The target is a DUF1871 domain-containing protein from Bacteroidota, possibly just one domain of the full protein. The binding site spans helices and loops and mixes aromatic, aliphatic and acidic side chains.

Target sequence: MNEELIEKVKQILTEWNPLGDYASEVEDLNNYETEAIDILFYLNKKSSVERINKVMVEIVSDAFGLLDDFEDTLQYAEKIKKSLNE

Starting design, a 90-residue minibinder: PTEEEVDEILKYIGAKPVYDGQNALLRTTDDIEEGAEILRELAEEALEALREEGVEEEYIEKYIEEAKGAIERWKKKKKRRLKLEKILNQ

Structure prediction before any mutation:
Amino acid sequence: MNEELIEKVKQILTEWNPLGDYASEVEDLNNYETEAIDILFYLNKKSSVERINKVMVEIVSDAFGLLDDFEDTLQYAEKIKKSLNE
Amino acid sequence: PTEEEVDEILKYIGAKPVYDGQNALLRTTDDIEEGAEILRELAEEALEALREEGVEEEYIEKYIEEAKGAIERWKKKKKRRLKLEKILNQ
């Protein structure tokens, strides 16, 4: 697993901040590092933005038990796509 | 096999069953140690499959360490999720 890519995805997930104000309640969140690693496991350079978005949302939802659909997540999936291709 | 072929074998035979299992167990179990034991069983089955593919012992040893780490990360994620669910449901 590429450490530089992990750091890029951590930054993207932090910009998204799906936990919002509840982020402070998660001990050792470390900019969503665990979620970044898990998301990247399922992806490669050929993954579409749509697939990236699905994986990203599902992993984050599962990690934190979030039941509501997230809005406007495609912009973050696009950033992950760009990072995969750098 | 080439280094790339070994990586694909390790990923899809070794790691993927454990990753798929951990995601499903985040939703379905509240007993962290029971979930961890299920993940250990999945990892042991994957390990046997890796050996059947002829993966060299050096890579098997690395897989074992990585699987242990993944299970510990899963336990941490499950604890975080359970704590957050309490906060959100209050």

All structures and binding effects here are computed; none is measured. Each step alters the running best, and its changes carry forward only if the prediction improves. Residues belong to the binder unless marked as the target's.

Problem: In helix 1, Ala15 rests against target Phe41, while Val6 has no steady contact. Does Val6Ala/Ala15Leu damage predicted binding?

Solution: It doesn't; predicted binding improves, and both changes carry forward. Leu15 still meets target Phe41, plausibly covering more of the ring. Ala6 stays off the interface, though its contribution cannot be separated.

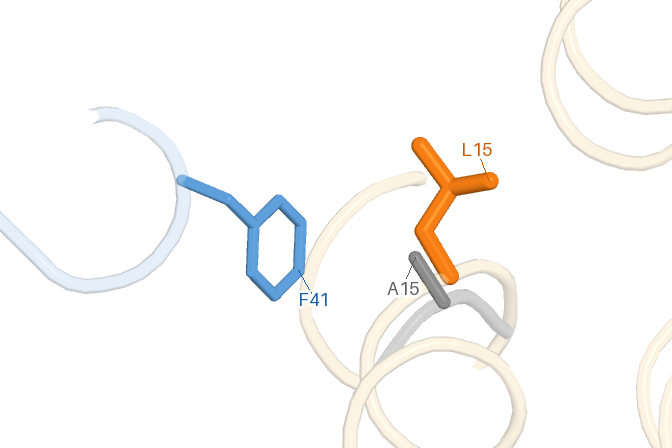
Ala15Leu beside target Phe41, with the old side chain gray, the new one orange and target residues blue. Here and below, any dashes link polar atoms that lie close in one sampled model; the text counts only contacts that most of the models share.

Problem: Lys16 lies against target Phe41, Tyr19 against target Phe41 and Tyr42, and Glu66 in helix 3 has no steady partner. Does Lys16Arg/Tyr19Ser/Glu66Pro improve recognition?

Solution: No, predicted recognition worsens greatly, and no reliable complex emerges. Serine cannot replace tyrosine's broad aromatic surface, and proline may disrupt helix 3; either could be responsible.

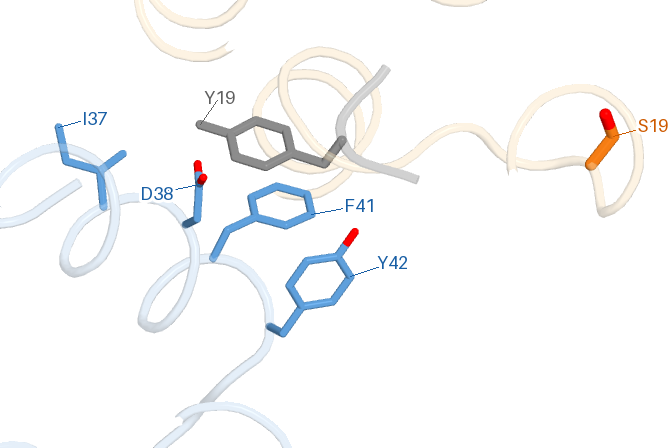
Tyr19Ser, overlaid on the earlier pose, with target Asp38, Phe41 and Tyr42.

Problem: Gln22 grazes target Asp38, and Lys76 forms a salt bridge and a backbone hydrogen bond with target Asp28. Does Gln22Glu/Lys76Pro lose or gain affinity?

Solution: It loses much predicted affinity, leaving the binder's placement uncertain. Glutamate may repel target Asp38, while proline removes the salt bridge and probably strains the helix.

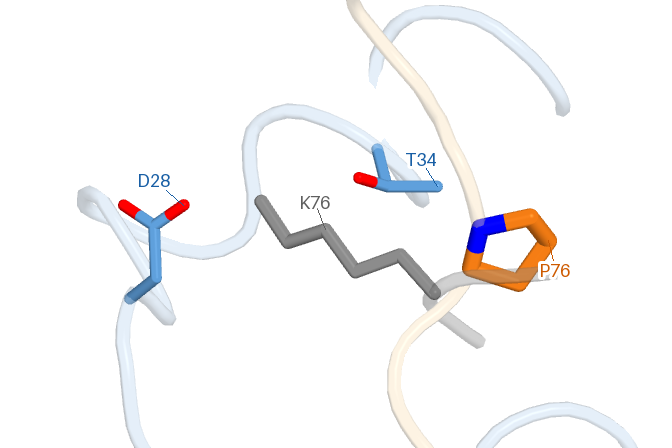
Lys76Pro, overlaid on the earlier pose, with target Asp28 and Thr34.

Problem: Arg27 pairs with target Asp62, Arg81 hydrogen-bonds to that residue's backbone and touches target Ala63, and Leu88 brushes target Leu66. How does Arg27His/Arg81Val/Leu88Phe affect recognition?

Solution: Modelled recognition suffers. Phe88 reaches target Tyr22 and Leu66, but His27 trades the salt bridge for a backbone hydrogen bond, and Val81 hardly reaches the target. Losing both arginines near an acidic residue probably outweighs the added packing.

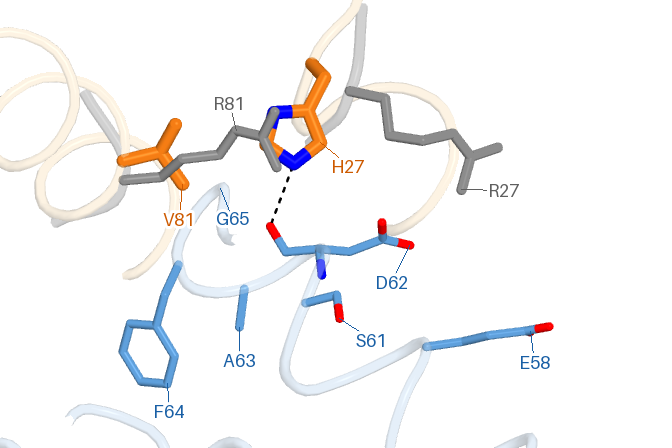
Arg81Val and Arg27His around target Ser61, Asp62 and Ala63.

Problem: Asp20 hydrogen-bonds to target Tyr42, and Arg81 to the backbone of target Asp62. Does Asp20Glu/Arg81Met raise, lower or preserve binding?

Solution: It sharply lowers predicted binding, with no dependable docking. Methionine's side chain cannot donate arginine's hydrogen bond, and glutamate may be too long for aspartate's role.

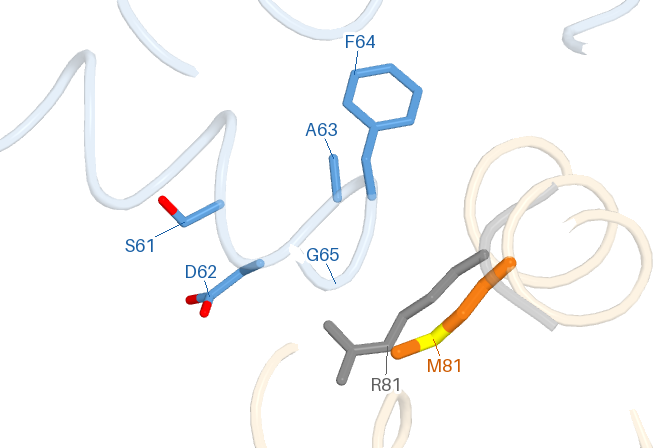
Arg81Met near target Asp62, Ala63 and Phe64.

Problem: Lys16 contacts target Phe41, and Leu84 contacts target Phe64. Is Lys16Phe/Leu84Met affinity-enhancing, affinity-reducing or neutral?

Solution: It is about neutral in the prediction, so the running best stands. Phe16 additionally reaches target Tyr42, and Met84 target Tyr22, but Tyr19 and Asp20 lose their hydrogen bonds to target Tyr42. These gains and losses may cancel.

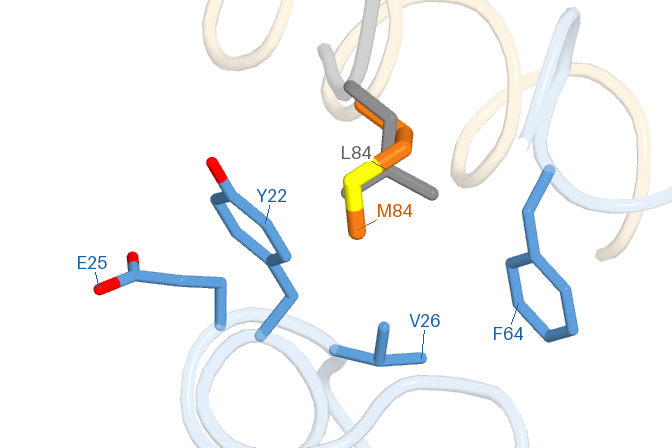
Leu84Met among target Tyr22, Val26 and Phe64.

Problem: In helix 3, Arg80 lies against target Val26 and Phe64, and Leu88 only skims target Leu66. Does Arg80Ile/Leu88Phe damage binding?

Solution: It doesn't; computed binding improves, giving a new running best. Ile80 keeps both partners, and Phe88 packs against target Tyr22 and Leu66. Lys83 gains a hydrogen bond to the target Glu25 backbone, while Lys76 leaves target Asp28. Nonpolar side chains seem to suit this greasy patch, though neither change is tested alone.

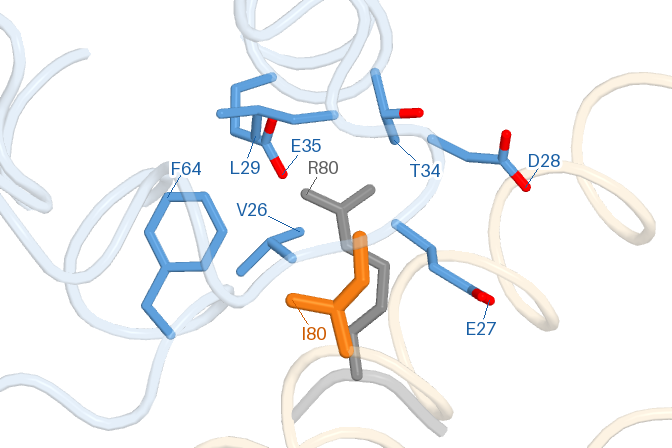
Arg80Ile near target Val26, Leu29 and Phe64.

Problem: Lys16 touches target Phe41, Ile80 sits on target Val26 and Phe64, and Lys83 bonds to the target Glu25 backbone. Does Lys16Arg/Ile80Arg/Lys83Leu improve recognition?

Solution: No, predicted recognition worsens. Arg16 adds target Tyr42. Arg80 leaves target Phe64, instead bonding to target Glu35 and the backbone of target Glu27 and Asp28. Leu83 loses contact, and Gln22 loses a hydrogen bond to target Asp38. Exposed polar bonds compete with water and may not repay these losses.

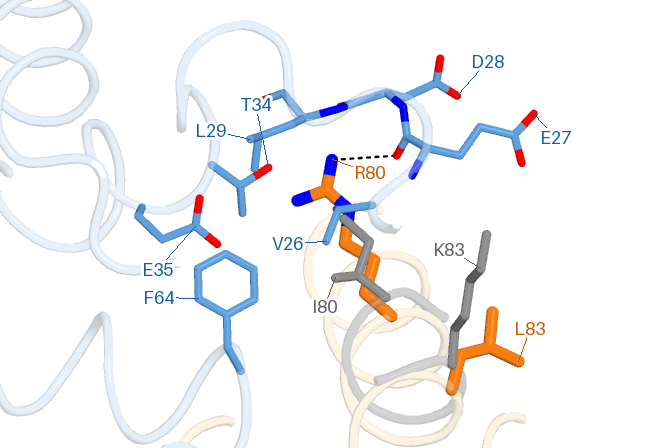
Ile80Arg and Lys83Leu, with target Val26, Asp28, Glu35 and Phe64.

Problem: Ile80 covers target Val26 and Phe64, Ile87 target Tyr22 and Glu25, and Phe88 target Tyr22 and Leu66. Does Ile80Arg/Ile87Leu/Phe88Leu lose or gain affinity?

Solution: It loses predicted affinity. Arg80 keeps its packing and pairs with target Glu35, but Leu87 loses target Tyr22, Leu88 loses target Leu66, and Lys83's hydrogen bond disappears. A looser fit at the end of helix 3 is a plausible cause.

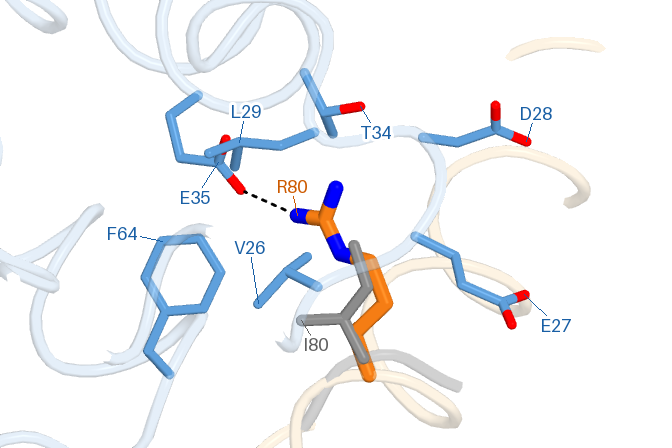
Ile80Arg with target Val26, Glu35 and Phe64.

Problem: Asp20 hydrogen-bonds to target Tyr42 through both side chain and backbone, and Arg81 bonds to the target Asp62 backbone. What does Asp20Glu/Arg81Lys do to recognition?

Solution: Modelled recognition suffers. Lys81 preserves the bond and touches target Ala63, but Glu20 only grazes target Tyr42, and Gln22 loses its bond to target Asp38. This suggests that aspartate's length matters as well as its charge.

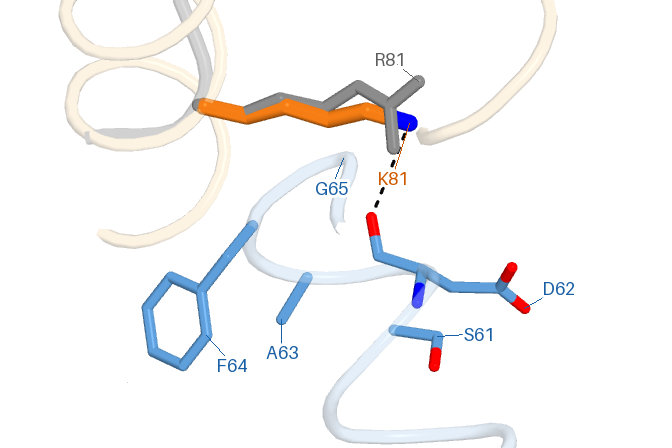
Arg81Lys beside target Asp62 and Ala63.

Problem: Lys77 forms a salt bridge with target Asp38 and touches target Thr34 and Ala63, while Lys83 bonds to the target Glu25 backbone. Does Lys77Tyr/Lys83Phe raise, lower or preserve binding?

Solution: It lowers predicted binding greatly, and no trustworthy arrangement is found. Both changes replace a flexible, positive side chain with a bulky ring, probably a poor match for this acidic surface.

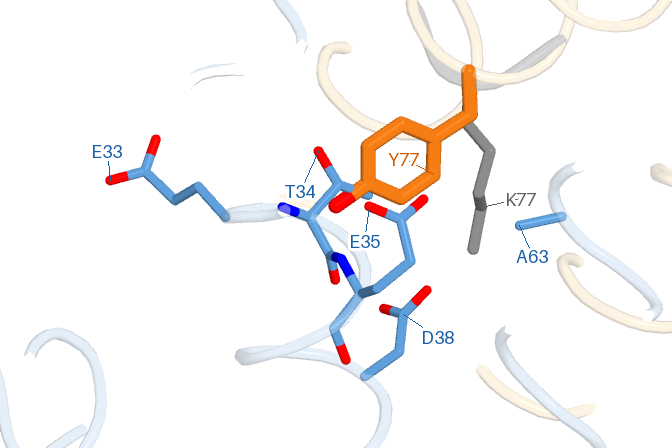
Lys77Tyr, overlaid on the earlier pose, with target Thr34, Glu35, Asp38 and Ala63.

Problem: Ala46 in helix 2, and Glu58 and Lys76 in helix 3, have no steady target contact in the running best. Is Ala46Ser/Glu58Lys/Lys76Ile affinity-enhancing, affinity-reducing or neutral?

Solution: It is predicted to enhance affinity, and all three changes stay. Only Ile76 brushes the target, at Asp28. Ile80 gains target Leu29 and Arg81 target Ala63, while Lys77 leaves target Thr34 and Lys83 loses its hydrogen bond. These small shifts do not clearly explain the gain.

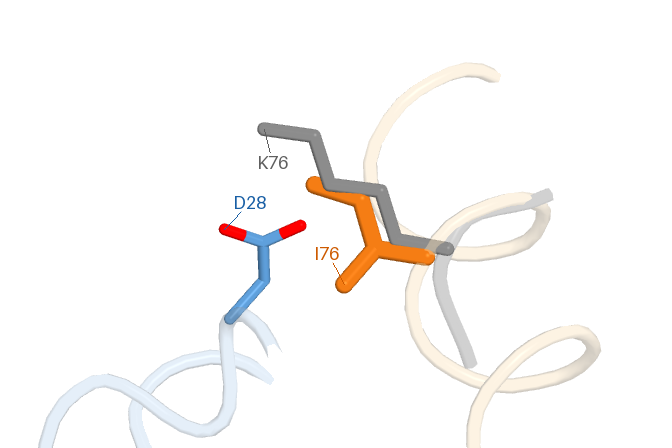
Lys76Ile next to target Asp28.

Problem: Gln22 in helix 1 hydrogen-bonds to target Asp38, and Trp74 in helix 3 has no steady contact. Does Gln22Leu/Trp74Phe damage binding?

Solution: It doesn't; predicted binding improves greatly, making this the running best. Leu22 only skims target Asp38, and Phe74 stays off the interface. However, Tyr19 gains a backbone hydrogen bond to target Tyr42, Arg27 packs against target Asp62, and Arg73 against target Asp38. The benefit may be indirect, through better seating of the two helices.

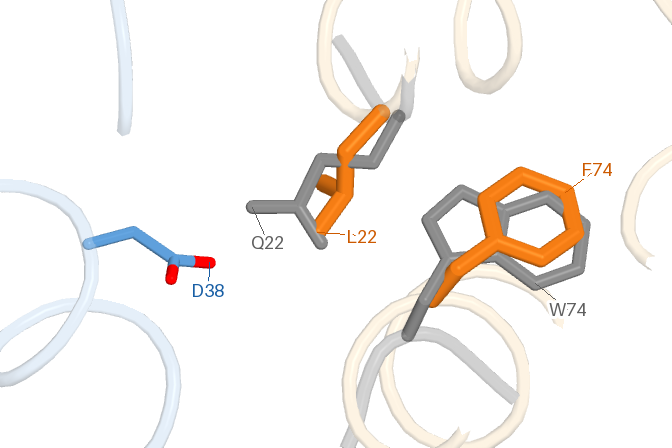
Gln22Leu and Trp74Phe, with target Asp38.

Problem: Leu26 rests on target Asp62, Lys77 pairs with target Asp38, and Ile80 covers target Val26, Leu29 and Phe64. Does Leu26Ala/Lys77Ala/Ile80Glu improve recognition?

Solution: No, predicted recognition is far worse, with no credible binding mode. The alanines strip away packing and a salt bridge, while glutamate brings negative charge to a nonpolar patch ringed by acids. Any of these could contribute.

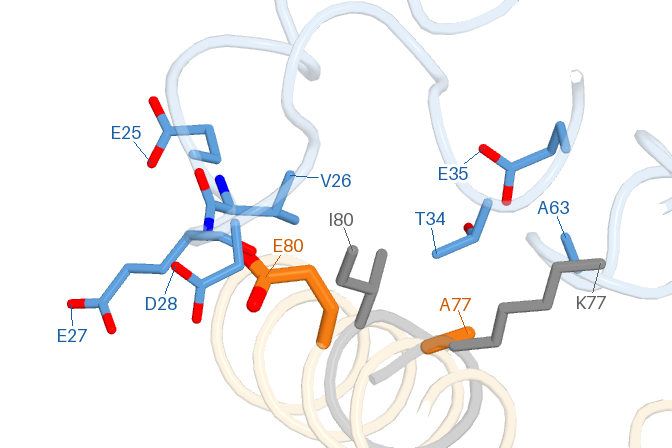
Ile80Glu and Lys77Ala, overlaid on the earlier pose, with target Val26, Asp28 and Glu35.

Problem: Leu15 lies on target Phe41, and Leu84 nestles among target Leu19, Val26 and Phe64. Does Leu15Met/Leu84Val lose or gain affinity?

Solution: It loses substantial predicted affinity. Met15 retains target Phe41, but Val84 no longer reaches target Val26. Tyr19's backbone bond and some packing by Leu26 and Arg73 also go, despite new salt bridges from Lys77 and Lys79. Valine, shorter and less helix-friendly than leucine or methionine, may underfill this spot.

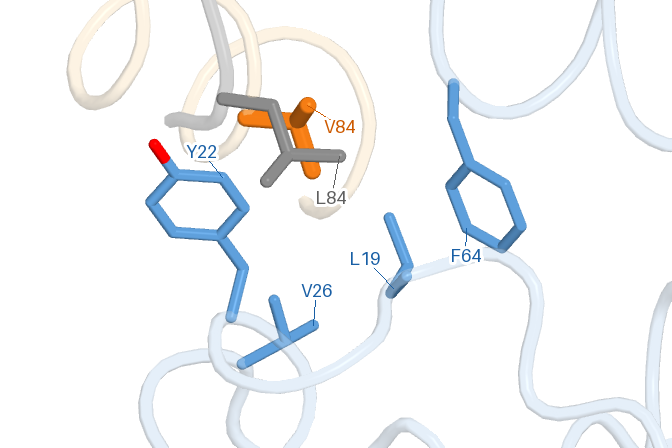
Leu84Val among target Leu19, Val26 and Phe64.

Problem: Leu15 and Tyr19 both contact target Phe41, Tyr19 also meets target Asp38 and Tyr42, and Lys77 pairs with target Asp38. How does Leu15Glu/Tyr19Asp/Lys77Phe affect recognition?

Solution: Computed recognition suffers badly, and the complex cannot be placed reliably. Two acids now replace the side chains covering the target's rings, and a positive partner for target Asp38 is gone, all plausibly costly.

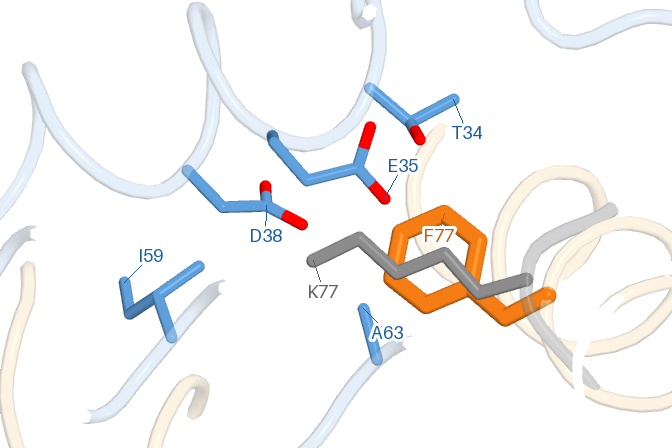
Lys77Phe, overlaid on the earlier pose, with target Thr34, Glu35, Asp38 and Ala63.

Problem: Arg73 pairs with target Asp38 and lies along target Thr34 and Ile37. Arg81 bonds to the target Asp62 backbone, and Phe88 covers target Tyr22 and Leu66. Does Arg73Gln/Arg81Thr/Phe88Val raise, lower or preserve binding?

Solution: It lowers predicted binding steeply, leaving no convincing complex. All three side chains shrink and two lose their charge, probably weakening several anchors at once.

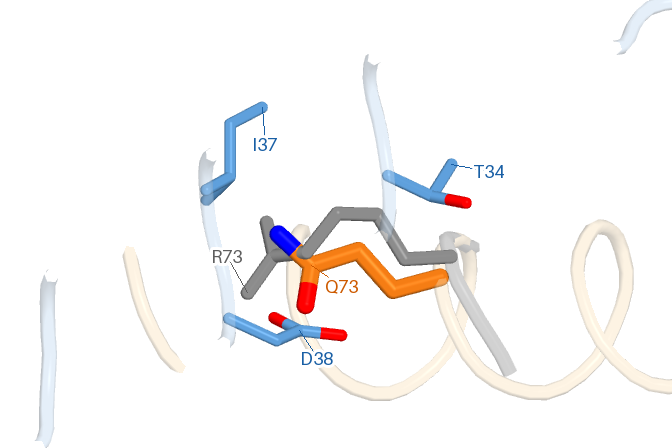
Arg73Gln, overlaid on the earlier pose, with target Thr34, Ile37 and Asp38.

Problem: Asp20 hydrogen-bonds to target Tyr42, and Leu22 grazes target Asp38. Lys77 pairs with that aspartate and touches target Thr34, Glu35 and Ala63. Is Asp20Leu/Leu22Asn/Lys77Arg affinity-enhancing, affinity-reducing or neutral?

Solution: It is strongly affinity-reducing in the prediction. Arg77 keeps the salt bridge but loses target Glu35 and Ala63, and Asn22 has no steady contact. Leu20 touches target Tyr42 without hydrogen bonding, Tyr19 loses that residue, and Leu26 leaves target Asp62. Helix 1 appears to lose much of its grip.

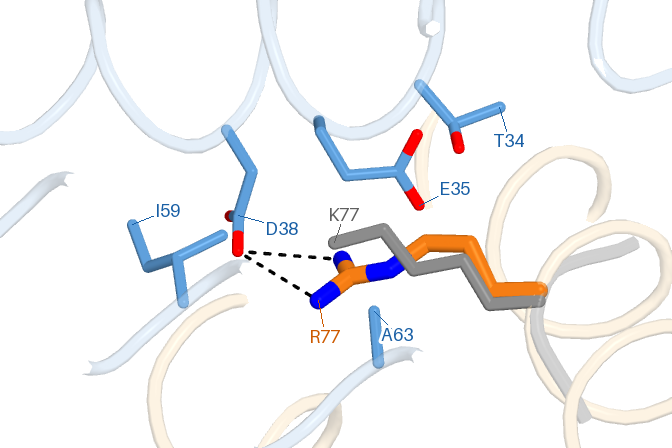
Lys77Arg with target Thr34, Glu35, Asp38 and Ala63.

The overall best design carries Val6Ala/Ala15Leu/Gln22Leu/Ala46Ser/Glu58Lys/Trp74Phe/Lys76Ile/Arg80Ile/Leu88Phe. It is predicted to bind far better than the start, with a confidently modelled interface.

Final sequence: PTEEEADEILKYIGLKPVYDGLNALLRTTDDIEEGAEILRELAEESLEALREEGVEEKYIEKYIEEAKGAIERFKIKKKIRLKLEKIFNQ

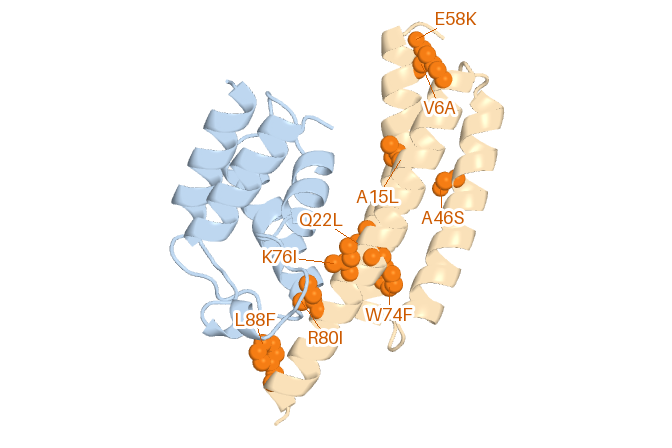
The final complex, with the target pale blue, the binder pale orange and side chains that differ from the start as orange spheres.

Because changes come in groups, single-position preferences remain inferences. On helix 1, the predictions favor Leu15 and aromatic Tyr19 against target Phe41, with short, polar Asp20 hydrogen-bonding to target Tyr42. On helix 3, they favor sizeable nonpolar side chains, Ile80, Leu84, Ile87 and Phe88, over the patch formed by target Leu19, Tyr22, Val26, Leu29, Phe64 and Leu66.

Between these patches, they favor long, positive side chains: Arg73 and Lys77 at target Asp38, and Arg27 and Arg81 at target Asp62. Leu22 and Phe74 are favored as a pair despite little direct contact. The predictions argue against helical prolines, acids facing the nonpolar patches, rings at position 77, shortened anchors, and salt bridges gained at the expense of close packing.